Client: A loop phenylalanine, right beside an isoleucine, stands out at this site on a MoaF-like domain-containing protein from Collimonas. The target sequence is: MQASAQEAAQTMAPAAVSDSAVGPSAADFPAAGKAVEVVFGDAIIDLNFRDLNTLSIYCRSGIFKGITETVQYTAVKIRPQVYMVYWHEPDSKLNVVHVEDFEHGTVHTNVAYPDGKFVHFKGSIKIVGNAK

The starting minibinder, 71 residues long, is: MTPEERAELMERLGKLEEALPLLIVKIEAKIRRIRREGGGEAGAREEARLQAQLREAKRALRETRAEIAAN

How do they meet?

Consultant: The structures and binding effects here are all predictions, and none is an experimental measurement. The binder's first helix lies across the target's hydrophobic Ile63, Phe64, Ile67, Tyr113 and Phe121, and its basic residues reach the target's Glu89 and Asp91. The second helix contributes Gln53.

Client: The first round is Leu22Trp, in the binder's first helix. What happens?

Consultant: It is predicted to destabilize the complex severely, so the starting design remains the current lead. Leu22 nestles against the target's Phe64, Val111 and Tyr113. Tryptophan cannot be placed reliably, so excess bulk is only a plausible explanation.

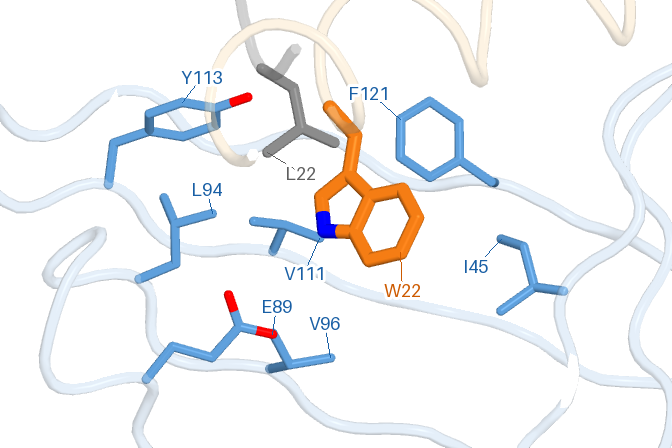
Leu22Trp near target Val111, Tyr113 and Phe121, with the old side chain gray, the new one orange and target residues blue. Throughout, dashed lines are the polar contacts of just the one model drawn; a bond that most other predictions lack is treated as absent in the text.

Client: And Leu23Gly, next door?

Consultant: That is a predicted gain and becomes the current lead. Leucine covers the target's Ile63, Phe64 and Ile67, whereas glycine only grazes Phe64. Binder Leu20 and Ile27 take over from Ala19 and Leu22 against that ring, and Ile27 also reaches target Ile67. Removing the side chain seems to let the helix settle differently.

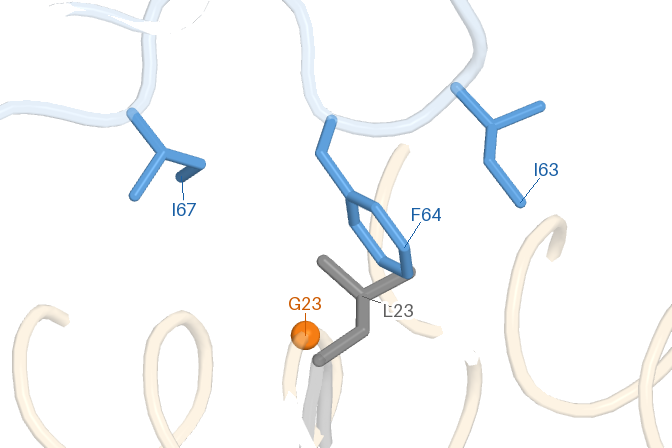
Leu23Gly with target Ile63, Phe64 and Ile67.

Client: What about Lys15Tyr, earlier in that helix?

Consultant: It scores level with the current lead and is not kept. Lysine hardly reaches target Phe121, while tyrosine meets Phe40, Gly41 and Phe121 and hydrogen-bonds to Phe40's backbone. Contacts lost by binder Leu20, Lys30 and Glu56 may cancel the benefit.

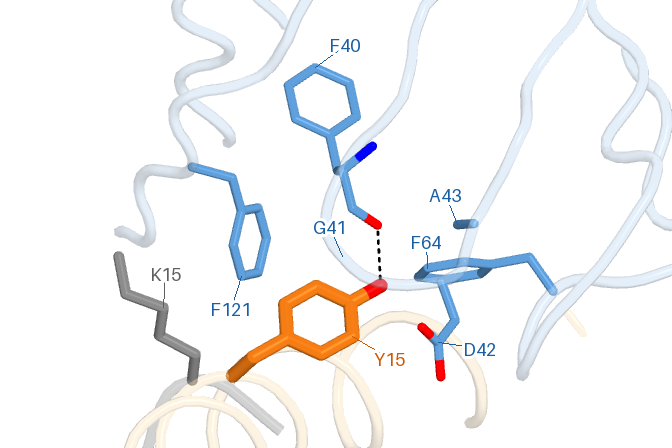
Lys15Tyr with target Phe40, Gly41 and Phe121.

Client: How does Gly23Val fare?

Consultant: It is predicted to bind worse, so glycine stays. Valine restores this position's contacts with target Ile63, Phe64 and Ile67, but binder Ile27 leaves Phe64 and Gln53 loses a hydrogen bond. A side chain here apparently obstructs its neighbors.

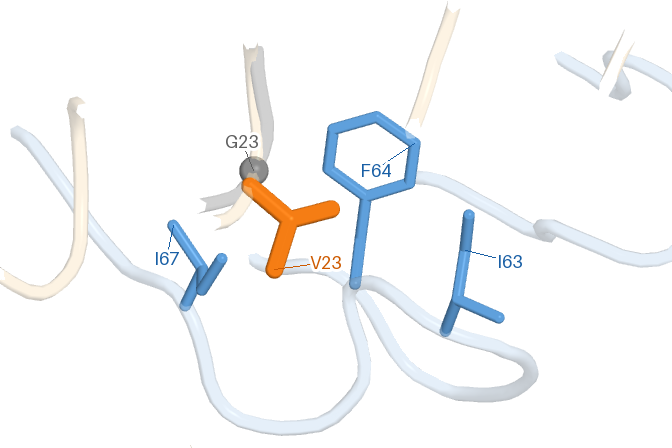
Gly23Val beside target Ile63, Phe64 and Ile67.

Client: And Leu20Gly, a helical turn earlier?

Consultant: A large predicted loss, so leucine is retained. Leu20 rests on the target's Ile63 and Phe64, while glycine merely brushes Ile63. Binder Ile27, Glu56 and Ala57 also lose contacts with that loop, suggesting that Leu20 helps seat both helices.

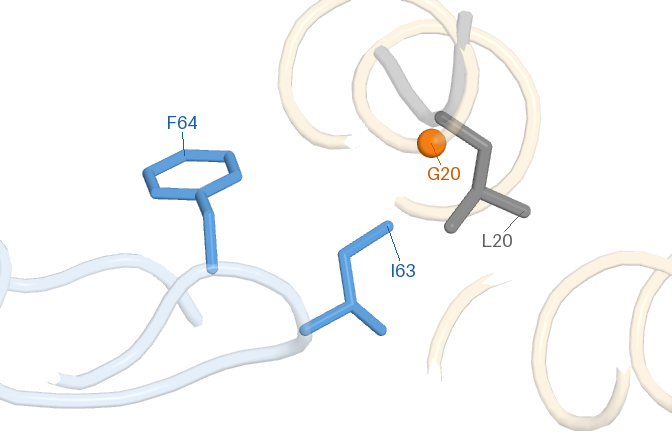
Leu20Gly with target Ile63 and Phe64.

Client: What does the adjacent Ala19Thr do?

Consultant: It scores below the current lead and is dropped. Both residues touch target Phe121, so the contacts offer no explanation. Threonine's lower helix propensity might contribute.

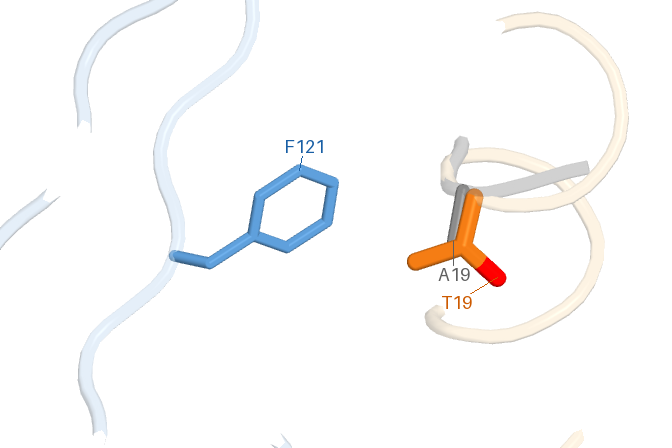
Ala19Thr beside target Phe121.

Client: Glu18Lys reverses a charge on the same helix. The result?

Consultant: Predicted binding is essentially unchanged, and glutamate stays. Either side chain lies against target Phe121. Lysine adds a hydrogen bond to the target's His120 backbone, and binder Leu22 reaches Phe121, without evident benefit.

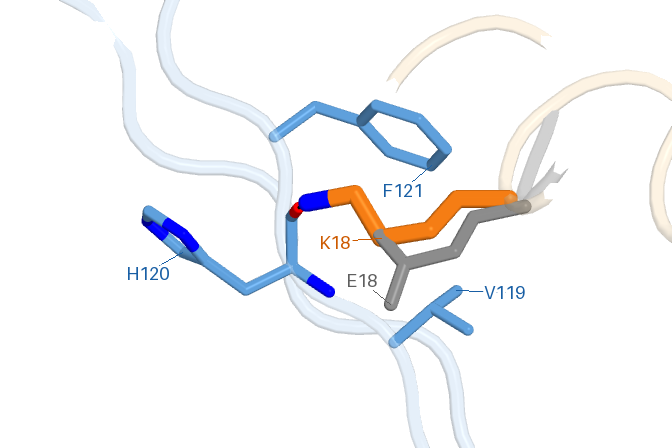
Glu18Lys with target Val119, His120 and Phe121.

Client: How about Ala19Met?

Consultant: It is predicted to destabilize the complex and is set aside. Methionine touches target Phe121 as alanine does, while binder Ala57 parts from target Phe64. The longer side chain may shift how the binder sits.

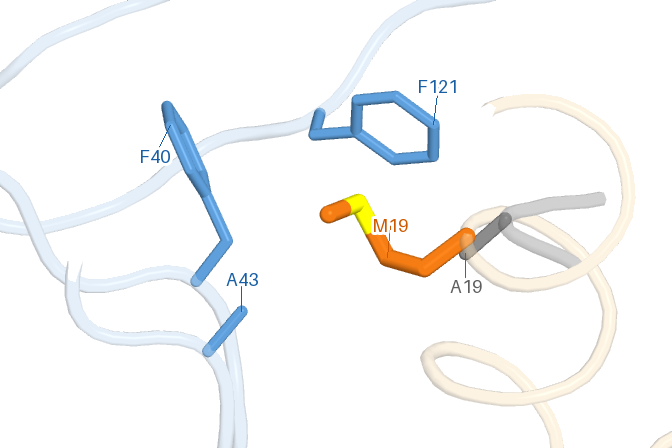
Ala19Met with target Phe40, Ala43 and Phe121.

Client: And Ala29Met, farther along the first helix?

Consultant: That scores below the current lead, which stands. Alanine and methionine both meet the target's Asp91 and Ser92, leaving the result unexplained by contacts. This polar loop may offer little to a large hydrophobic group.

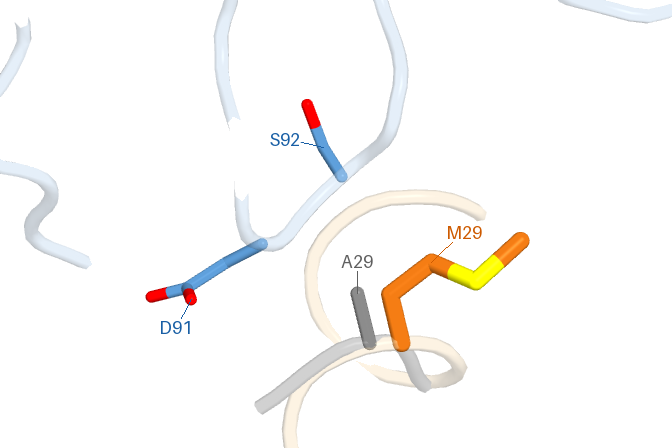
Ala29Met beside target Asp91 and Ser92.

Client: What happens with Gln53His, on the second helix?

Consultant: It is predicted to bind worse, so glutamine remains. Gln53 hydrogen-bonds to the backbone of target Ile63 and Lys65 and leans on Ile63, Phe64 and Ile67. Histidine only skims Lys65, and binder Lys30, Glu56 and Ala57 lose contacts too. Its ring probably cannot reproduce the flexible amide's geometry.

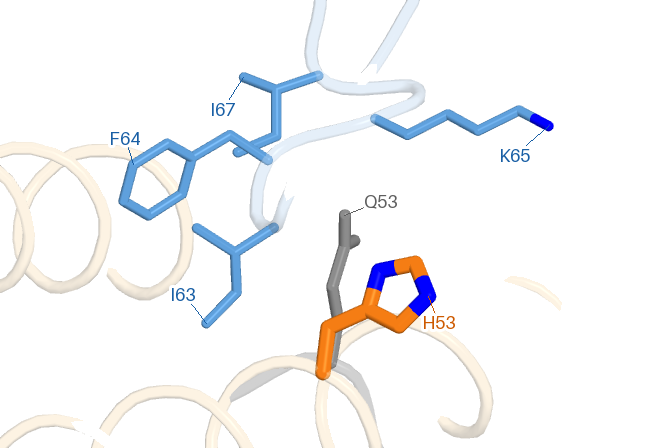
Gln53His with target Ile63, Phe64, Lys65 and Ile67.

Client: Back on the first helix, Ile27Val?

Consultant: This substitution is predicted to stabilize the complex and joins Gly23 in the current lead. Valine keeps isoleucine's partners, target Phe64 and Ile67, so the contacts don't reveal why. Being one carbon smaller may ease a close fit.

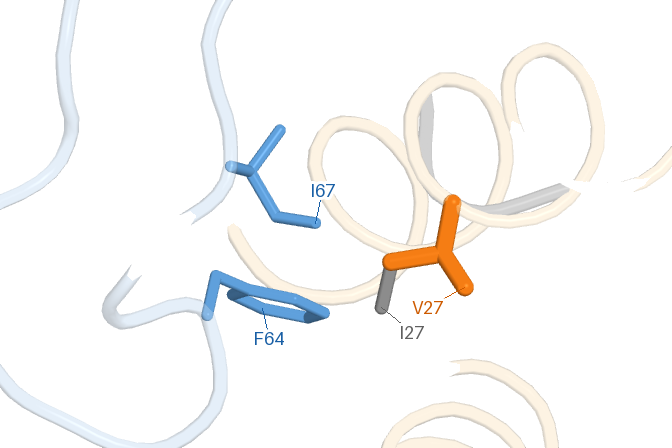
Ile27Val beside target Phe64 and Ile67.

Client: With Val27 present, what does Gly23Leu do?

Consultant: The reversal is a predicted loss, and glycine is kept. Leucine regains target Ile63, Phe64 and Ile67, but binder Val27 loses both its partners and Leu20 moves from Phe64 to Ile63. As with valine at 23, filling this space seems to displace more useful contacts.

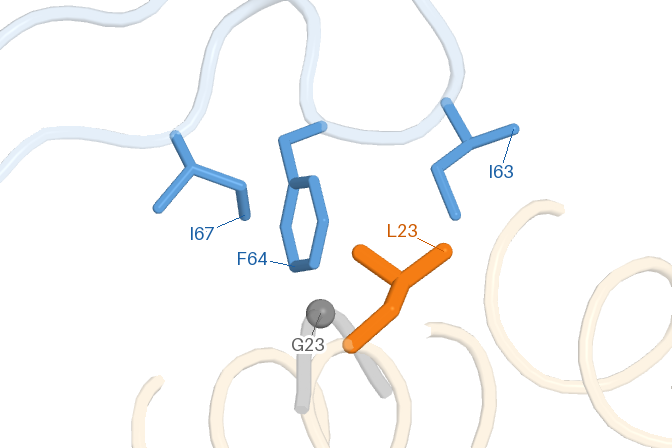
Gly23Leu with target Ile63, Phe64 and Ile67.

Client: And the nearby Val25Ile?

Consultant: It scores about the same, so valine stays. Isoleucine keeps the contact with target Tyr113 and adds Ser92 and Leu94, but the extra reach brings no predicted advantage.

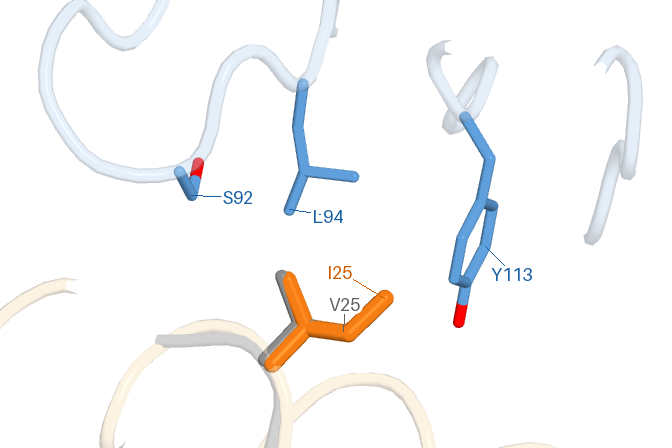
Val25Ile with target Ser92, Leu94 and Tyr113.

Client: What about Pro21Tyr, within the first helix?

Consultant: It scores above the current lead and is carried forward. Proline scarcely meets the target's Tyr113 and Lys117, whereas tyrosine lies against both, and binder Leu22 gains contact with Tyr113. An aromatic ring suits another ring and lysine's hydrocarbon stem. Removing proline may also help the helix, and this round cannot separate those effects.

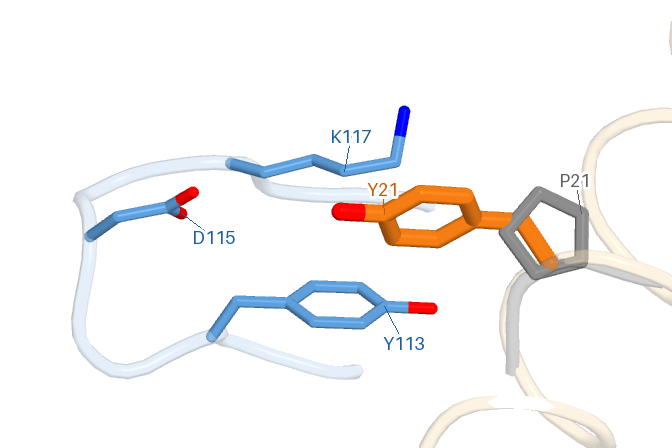
Pro21Tyr with target Tyr113, Asp115 and Lys117.

Client: How does Ala19Met behave in this background?

Consultant: It is again predicted to bind worse, and alanine remains. Methionine now extends beyond target Phe121 to Phe40, Ile63 and Phe64. However, binder Leu20 and Val27 come off Phe64, and Lys30 loses its hydrogen bond to target Thr68, apparently a poor exchange.

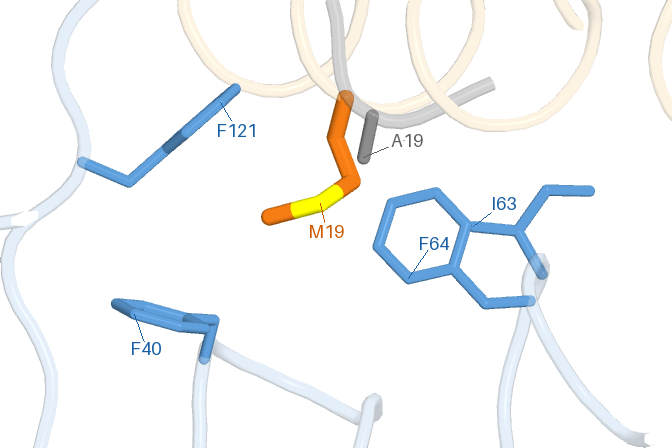
Ala19Met with target Phe40, Ile63, Phe64 and Phe121.

Client: And Ala29Leu?

Consultant: A predicted loss, so it is not adopted. Alanine touches target Asp91 and Ser92, but leucine retains only Ser92, and binder Arg36 loses its salt bridge to Asp91. Together with the methionine round at 29, this suggests that bulk is unwelcome here.

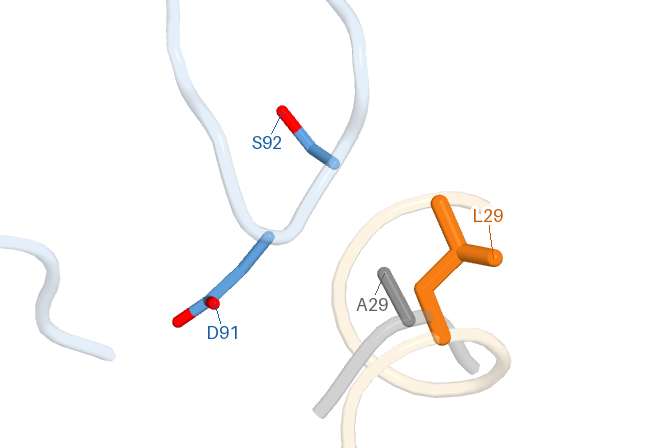
Ala29Leu beside target Asp91 and Ser92.

Client: What does Ala57Leu do on the second helix?

Consultant: It is predicted to destabilize the complex and is discarded. Alanine sits against target Phe64, while leucine meets Ile63 instead. Binder Leu22 gains Phe64, but Leu20 and Val27 lose it, which may reflect crowding around the loop.

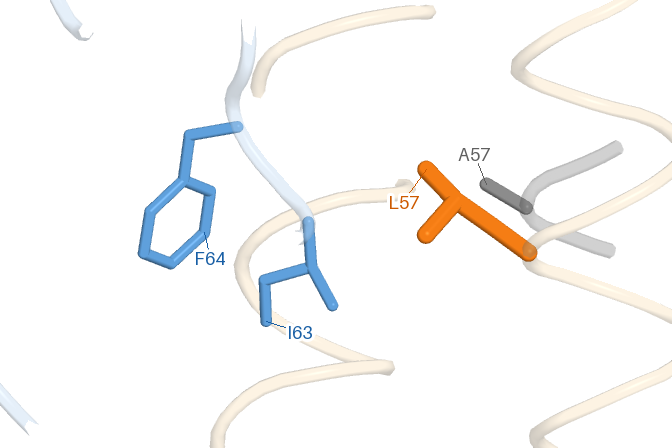
Ala57Leu with target Ile63 and Phe64.

Client: Which design comes out best overall?

Consultant: Pro21Tyr/Leu23Gly/Ile27Val, which scores far above the start and has a confidently predicted interface. Its sequence is: MTPEERAELMERLGKLEEALYLGIVKVEAKIRRIRREGGGEAGAREEARLQAQLREAKRALRETRAEIAAN

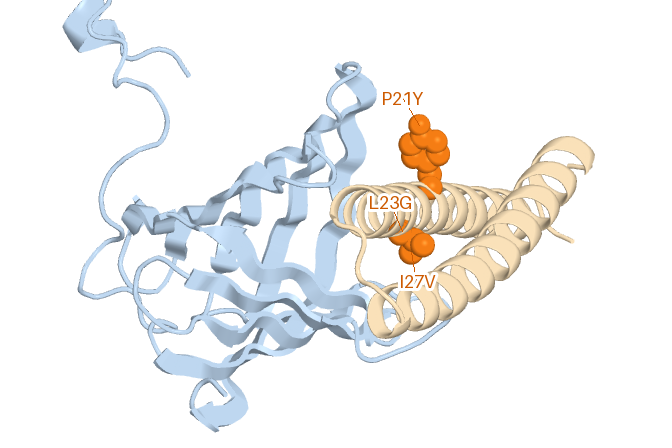
The final complex, with the target pale blue, the binder pale orange and the Pro21Tyr/Leu23Gly/Ile27Val changes as orange spheres.

Client: So what does this target want from a binder?

Consultant: The predictions favor a close fit around target Phe64. On the binder, that means hydrophobic Leu20, compact Val27, small Ala57 and no side chain at 23, with Gln53's amide bonding to the target loop's backbone. Around target Tyr113, they favor aromatic Tyr21 alongside aliphatic Leu22 and Val25.

The best model also has complementary charges: binder Glu18 with target Lys117, Lys26 with target Glu89, and Arg33 and Arg36 with target Asp91. Of these binder positions only 18 is varied, with no predicted effect in that earlier background.

The predictions argue against tryptophan at 22, glycine at 20, histidine at 53 and larger residues at 19, 23, 29 or 57. Added contacts tend not to pay when they pull binder residues 20 and 27 away from the target's Phe64.